# Fitting a nanobody to a DUF2470 protein

A protein surface that mixes oily and charged side chains poses an awkward problem for a binder. Covering leucines and valines is generally favorable, but nearby acids, bases and histidines may lose their water too, and then they need new partners. One such site, mostly helical, lies on a DUF2470 domain-containing protein from Gammaproteobacteria.

The target sequence: MAISQEHLAGIISHMNDDHEDALVLYAHAFVDRKDVTSAKLVDLDRDTITLELADGERLIVPVTAPIETAGDAHKVLVAMVKQGREKLAS

The starting nanobody (VHH): EVQLVESGGGLVQAGESLRLSCAASGSIGVLDRVGWYRQPPGKQREGVAAIILGSIIKYAESVKGRFAISKANAKNTVYLQMNSLRPEDTAVYYCKVNLDLETYWGQGTQVTVSS

Structure prediction before any mutation:
């Protein structure tokens, strides 16, 4: 993975501090877990993100395009918000 | 583009109530998150209340039972009703909204609660 440990920690912190809404959306839209009301991002790699739910359950969510760099992570996560919103509206 | 303007802050005595308003420049019915944050003097900004995905409501533990967040989509406005105010609620209160991983903040409104 081309993402440094420092960049990865920054992405995780940013998503958890500011975008829990997106994490909940991903659980609803991409793994059909509409019971989820809280989630934290605990890891990501090229093909998946890993969420930790309030009860400690780990949820693996596939990304919709590969994440190779820190810039890719931002783009893919933004795209997944839009894709998830569309999926849940249909 | 979303622009936010807070109002309703002021100086009140402990035990009194205030209602904060946040006027948004766009429709708030499509927003992924609407929320209130506060920055007490000399401290970091902290979350107070949020509405996530239009229906999931969360509160900081310190304000549960005293504060209520709501929104009026037709008025493009988010509210924070603050009851039973305490001196430790003194802070600048900020409205924050999220859309597509973009974050928009208001300018803040001062709330001061005297003992």

All structures and binding effects here were computed by evaluating modelled interfaces, and none was measured. A script chose the mutations, making each design from the running best. Numbering is sequential along each chain and follows no antibody scheme. Every mutation was in one of the nanobody's binding loops, CDR1, CDR2 or CDR3. The starting design could not be placed on the target with confidence.

Design 1. L53F, in CDR2, was predicted to bind more weakly than the start. It exchanged a branched aliphatic side chain for a larger aromatic one, but neither version had a dependable pose, so no contact explained the loss.

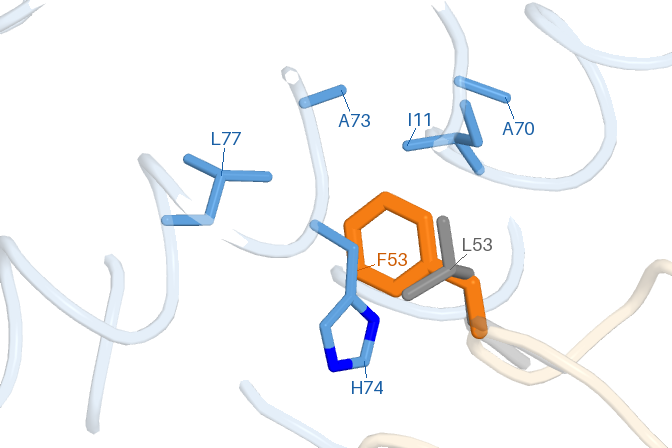
L53F with the old binder laid onto the new pose, showing the old side chain in gray, the new one in orange, and target I11, A70, A73, H74 and L77 in blue. Only one of the repeated predictions is pictured each time, with dashes for its possible hydrogen bonds; only those that persist from model to model count as bonds in the text.

Design 2. D100I, in CDR3, gave a poorer predicted binder. A negative charge gave way to a hydrophobic side chain, and with the nanobody's placement still uncertain, neither could be assigned a partner.

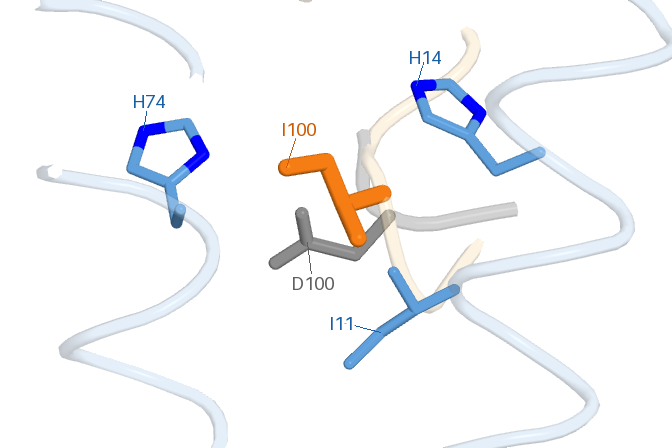
D100I with target I11, H14 and H74, the old binder laid onto the new pose.

Design 3. L99V, one position earlier in CDR3, was also predicted to bind more weakly. Valine is shorter than leucine and branches nearer the backbone, but there was no reliable interface in which to judge that difference.

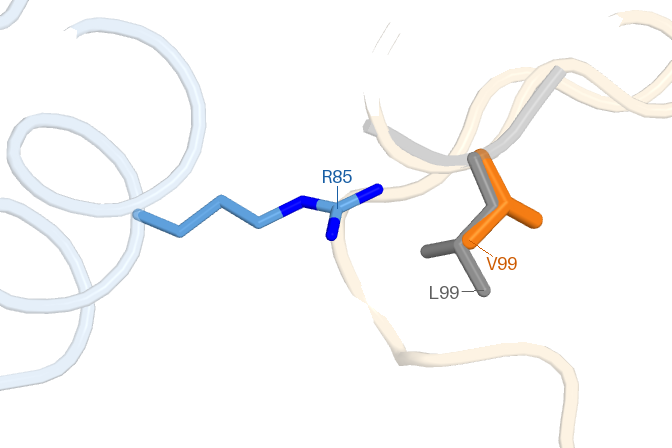
L99V shown with target R85.

Design 4. L53M was a poorer predicted binder than the start. Methionine kept this CDR2 position hydrophobic while adding flexibility, and the pose remained unresolved.

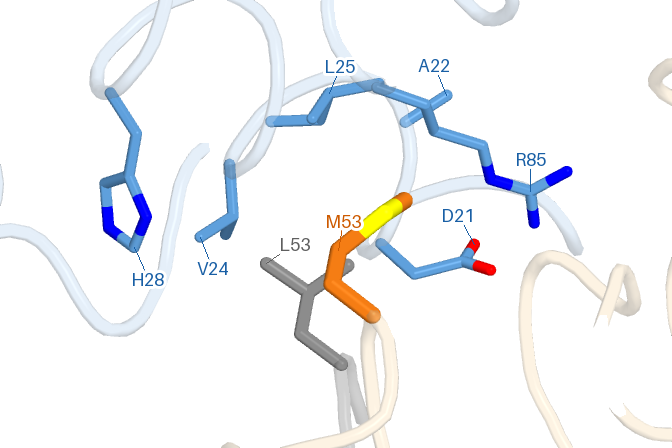
L53M with target residues including D21, V24, L25 and H28.

Design 5. K96Y and L101T, made together in CDR3, were predicted to weaken binding. One replaced a positive charge with an aromatic ring, and the other made a hydrophobic side chain smaller and more polar. Their effects could not be separated or traced to contacts.

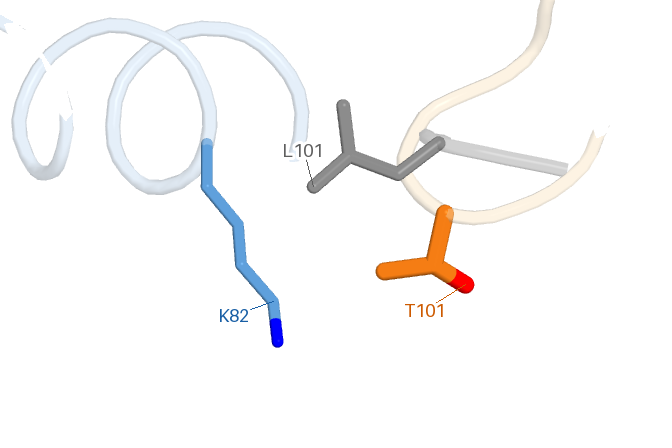
L101T with target K82, the old binder laid onto the new pose.

Design 6. L53G produced a poorer predicted binder. Removing this CDR2 side chain altogether left the placement as uncertain as before, and the cause of the loss was unclear.

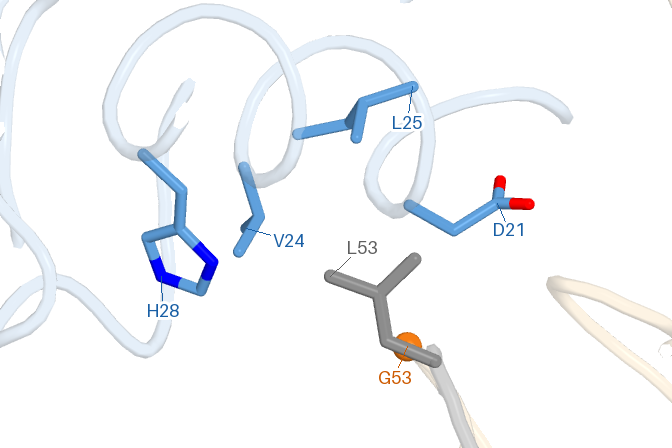
L53G shown with target D21, V24, L25 and H28.

Design 7. With L101R, the nanobody was predicted to bind more weakly. A long, positively charged side chain replaced the CDR3 leucine, again with no trustworthy contacts to compare. The start remained the running best.

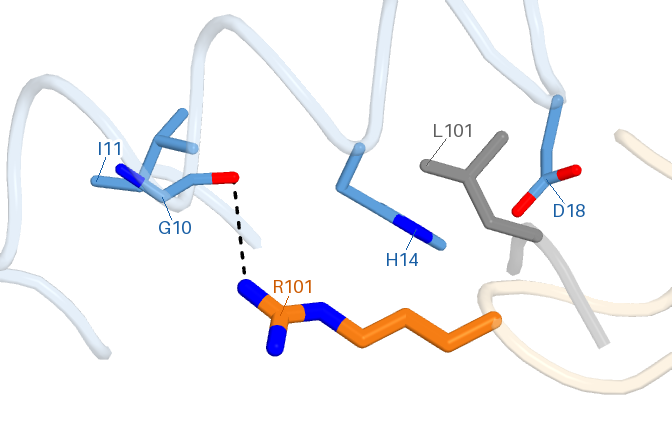
L101R with target G10, I11, H14 and D18, the old binder laid onto the new pose.

Design 8. V30T, in CDR1, was predicted to bind more tightly and became the running best. The nanobody now had a defined pose, though T30 only grazed the target's R85. Threonine resembles valine in shape, with a hydroxyl in place of one methyl, and may have suited an exposed loop position better. So faint a contact did not itself explain the gain.

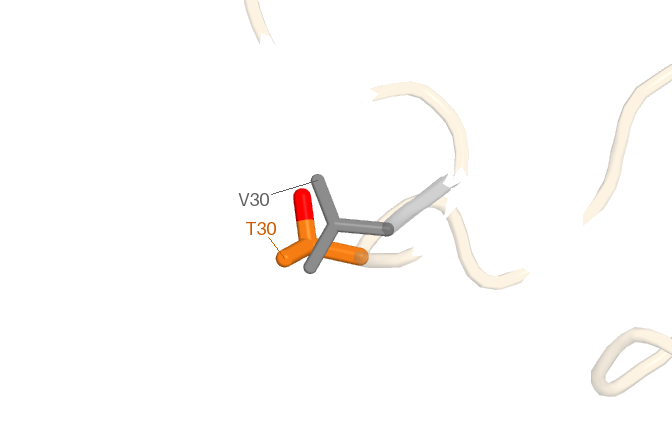
V30T, with no target residue near enough to be drawn.

Design 9. D32N in CDR1 and L101Y in CDR3 made a far poorer predicted binder. In the running best, D32 formed a salt bridge with target R85, while lying near the like charge of target D21. L101 nestled against the target's M15, H19, L77, V78 and V81, with a backbone hydrogen bond to H19. The mutant had no reliable pose. Losing the salt bridge or crowding a ring into that largely hydrophobic patch could each have been responsible.

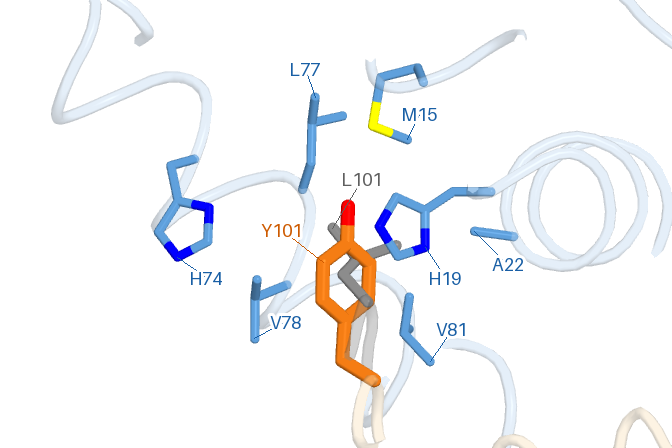
L101Y with target residues including M15, H19, L77, V78 and V81.

Design 10. I56L in CDR2, paired with L99V in CDR3, was predicted to bind much more weakly. I56 had rested against target T37 and L99 had brushed target R85, but afterward the nanobody could not be placed. Both swaps preserved hydrophobic character, which suggested that side-chain shape mattered. L99V had been unfavorable alone in design 3, although its share of this loss was unknown.

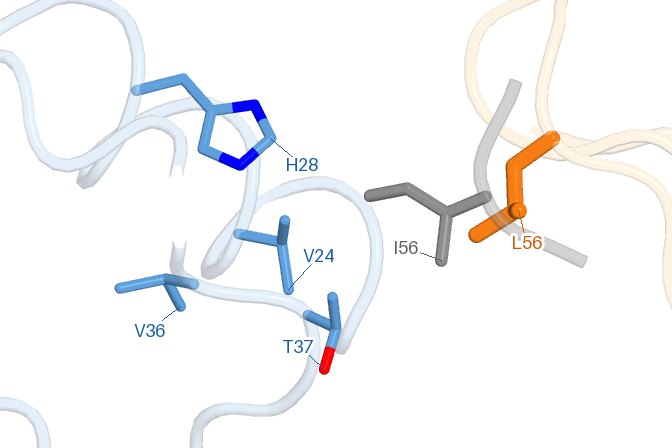
I56L shown with target V24, H28, V36 and T37.

Design 11. L31A and R33S, both in CDR1, gave a far better predicted binder, and both were carried forward with V30T. Position 31 had no consistent target contact before or after. R33 had lain against target D21 without forming a salt bridge, whereas S33 kept that contact and added side-chain and backbone hydrogen bonds to it. The close approach of binder D32 to the same acid also disappeared. A smaller residue may have let the loop settle more comfortably around D21, but neither mutation was tested alone.

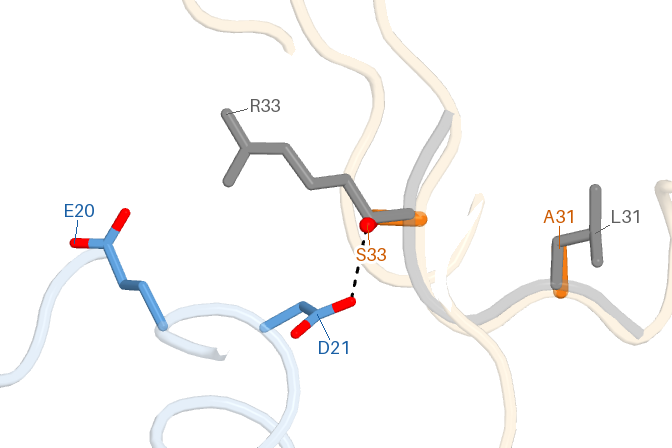
R33S and L31A shown with target E20 and D21.

Design 12. D100W with L101Y was predicted to bind far more weakly. D100 had contacted target K82 and formed a salt bridge with target R85, while L101 occupied its hydrophobic patch. With two bulky aromatics in CDR3, no dependable pose remained. L101Y had now appeared in two large losses, which cast suspicion on it, but both designs had also removed an acid that paired with R85.

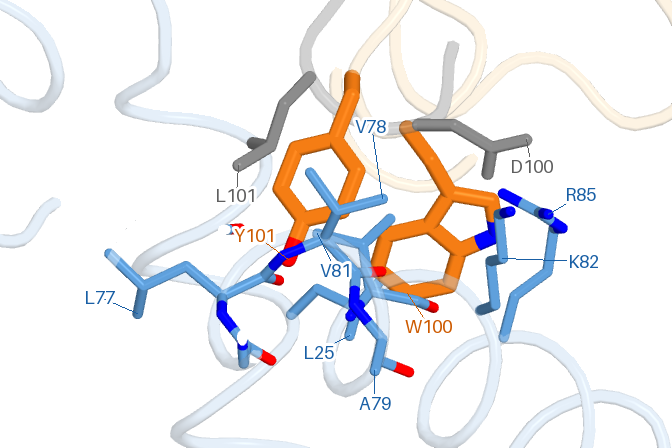
L101Y and D100W with target residues including L77, V78, V81, K82 and R85, the variant laid onto the earlier design's pose.

Design 13. S33L left predicted binding about the same and was not kept. Leucine still touched target D21 but lost serine's hydrogen bonds, and binder D32 moved back against that like-charged residue. Added packing may have offset those costs. Alternatively, the gain in design 11 may have owed less to hydrogen bonds than to removing arginine or to L31A.

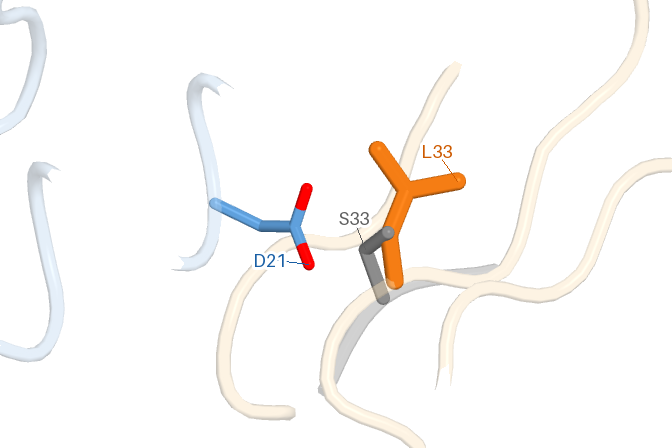
S33L shown with target D21.

Design 14. E102M, in CDR3, was predicted to bind about as tightly as the running best, which stayed unchanged. Glutamate and methionine each made only glancing contact with target H19, so charge probably mattered little at this peripheral position.

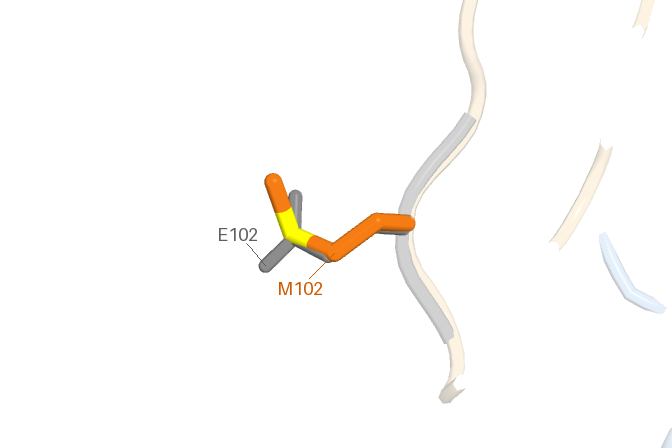
E102M, with no target residue close enough to appear.

Design 15. L53G gave a better predicted binder this time and joined the running best. L53 had packed against the target's V24, L25 and H28, whereas glycine only skimmed L25 and R85. Other binder residues gained contacts: I52 with target V24, I56 with target L25, and D32 with target V81. In exchange, D32 lost its salt bridge to target R85, I56 left target T37, and N98 lost a hydrogen bond to target D21. Removing the side chain apparently let its neighbors reseat on the helices. Since the same mutation was unfavorable in design 6, its benefit seemed to depend on the CDR1 changes made in between.

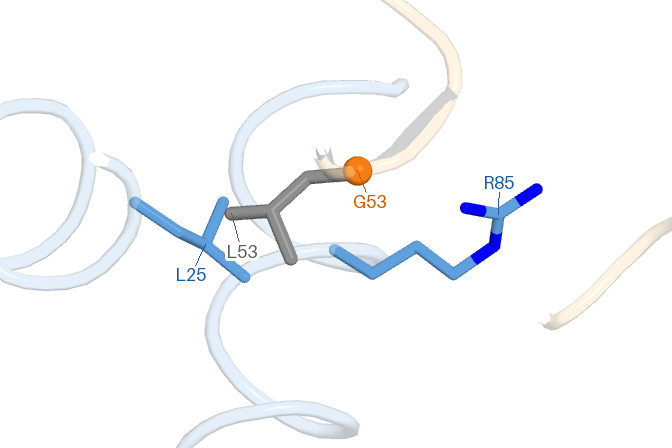
L53G with target L25 and R85, the old binder laid onto the new pose.

Design 16. G53S in CDR2 and N98L in CDR3 yielded a far poorer predicted binder. G53 had lain lightly against target L25 and R85, while N98 had hydrogen-bonded to the backbone of target D18 and leaned on target H19. The mutant's placement was uncertain. Leucine's side chain cannot make that bond, and serine may have crowded the space that glycine opened, so either could have contributed.

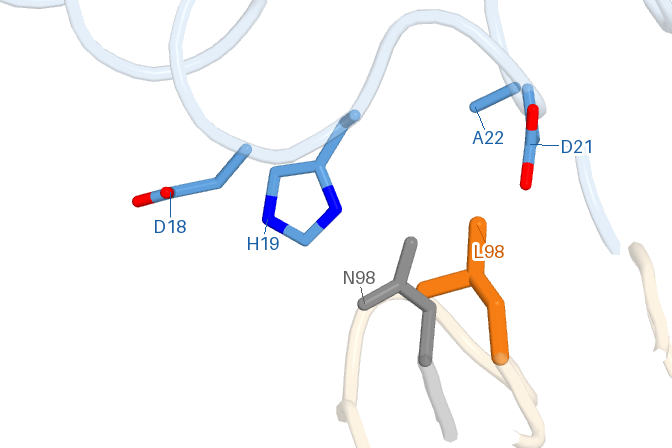
N98L shown with target D18, H19, D21 and A22.

Design 17. S33Y was predicted to bind much more weakly. Serine had sat against target D21 and hydrogen-bonded to it, while the tyrosine version had no settled pose. Leucine had been tolerated without that bond, albeit before L53G, so the bulk of the rigid ring seemed the likelier problem.

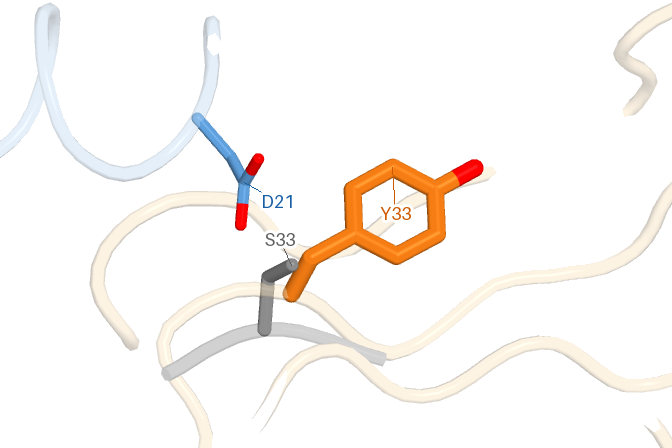
S33Y shown with target D21.

Design 18. G53Y was a far poorer predicted binder. Glycine's slight contacts with target L25 and R85 gave way to an unresolved interface. This fitted the idea that, once I52 and I56 had settled against the helix, little room remained for a large side chain at position 53.

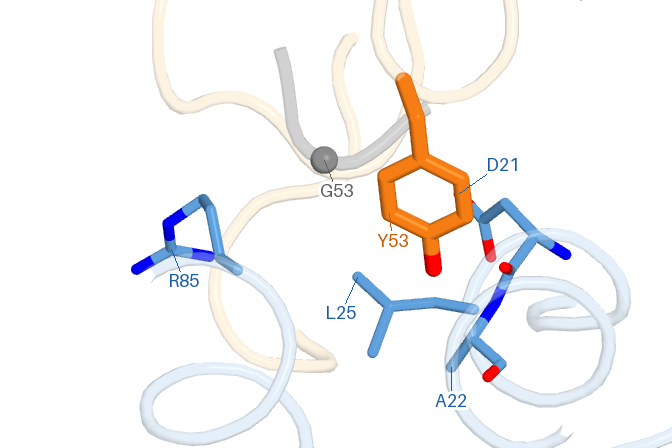
G53Y shown with target D21, A22, L25 and R85.

Design 19. G29D, in CDR1, was predicted to bind more weakly. Both residues made a backbone hydrogen bond to target R85, and the new acid gained no salt bridge with it. The contacts did not explain the loss, though the loop may have benefited from glycine's backbone freedom.

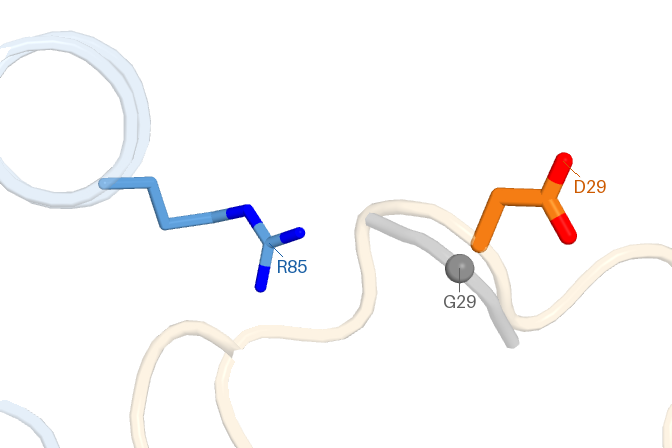
G29D shown with target R85.

The overall best was design 15, which carried V30T, L31A, R33S and L53G. It was a far better predicted binder than the start, with a confidently modelled interface.

Its sequence: EVQLVESGGGLVQAGESLRLSCAASGSIGTADSVGWYRQPPGKQREGVAAIIGGSIIKYAESVKGRFAISKANAKNTVYLQMNSLRPEDTAVYYCKVNLDLETYWGQGTQVTVSS

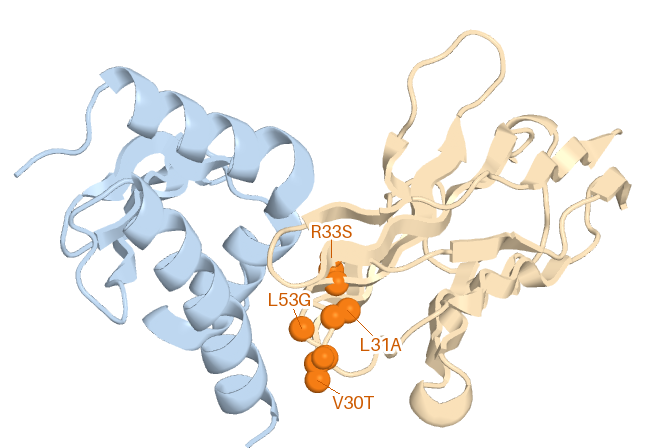
The whole final complex, with the target in pale blue, the binder in pale orange, and the side chains that differ from the start as orange spheres.

For this target, the predictions favored a hydrophobic anchor surrounded by polar partners. In CDR3, L101 lay against the target's M15, H19, L77, V78 and V81, with backbone hydrogen bonds to H14 and H19. Beside it, the acidic D100 paired with target K82. The polar K96 and N98 hydrogen-bonded to the backbone of target D18, a residue that binder T103 also touched. Every design that changed position 96, 98, 100 or 101 was a poorer predicted binder, although most of those carried two mutations.

In the other loops, the predictions favored small residues alongside aliphatic packing. CDR1 did best with threonine at 30, with G29 and A31 making backbone hydrogen bonds to target R85, D32 resting on target V81, and a modestly sized residue at 33 facing target D21. In CDR2, I52 covered the target's D21 and V24, I56 covered its L25, H28 and L88, and K58 formed a salt bridge with its E20. Glycine was preferred at 53, but only once CDR1 had changed.

The predictions argued against aromatic rings at binder positions 33 and 53, against an acid at 29, and against trading away the leucine at 101 or the aspartate at 100.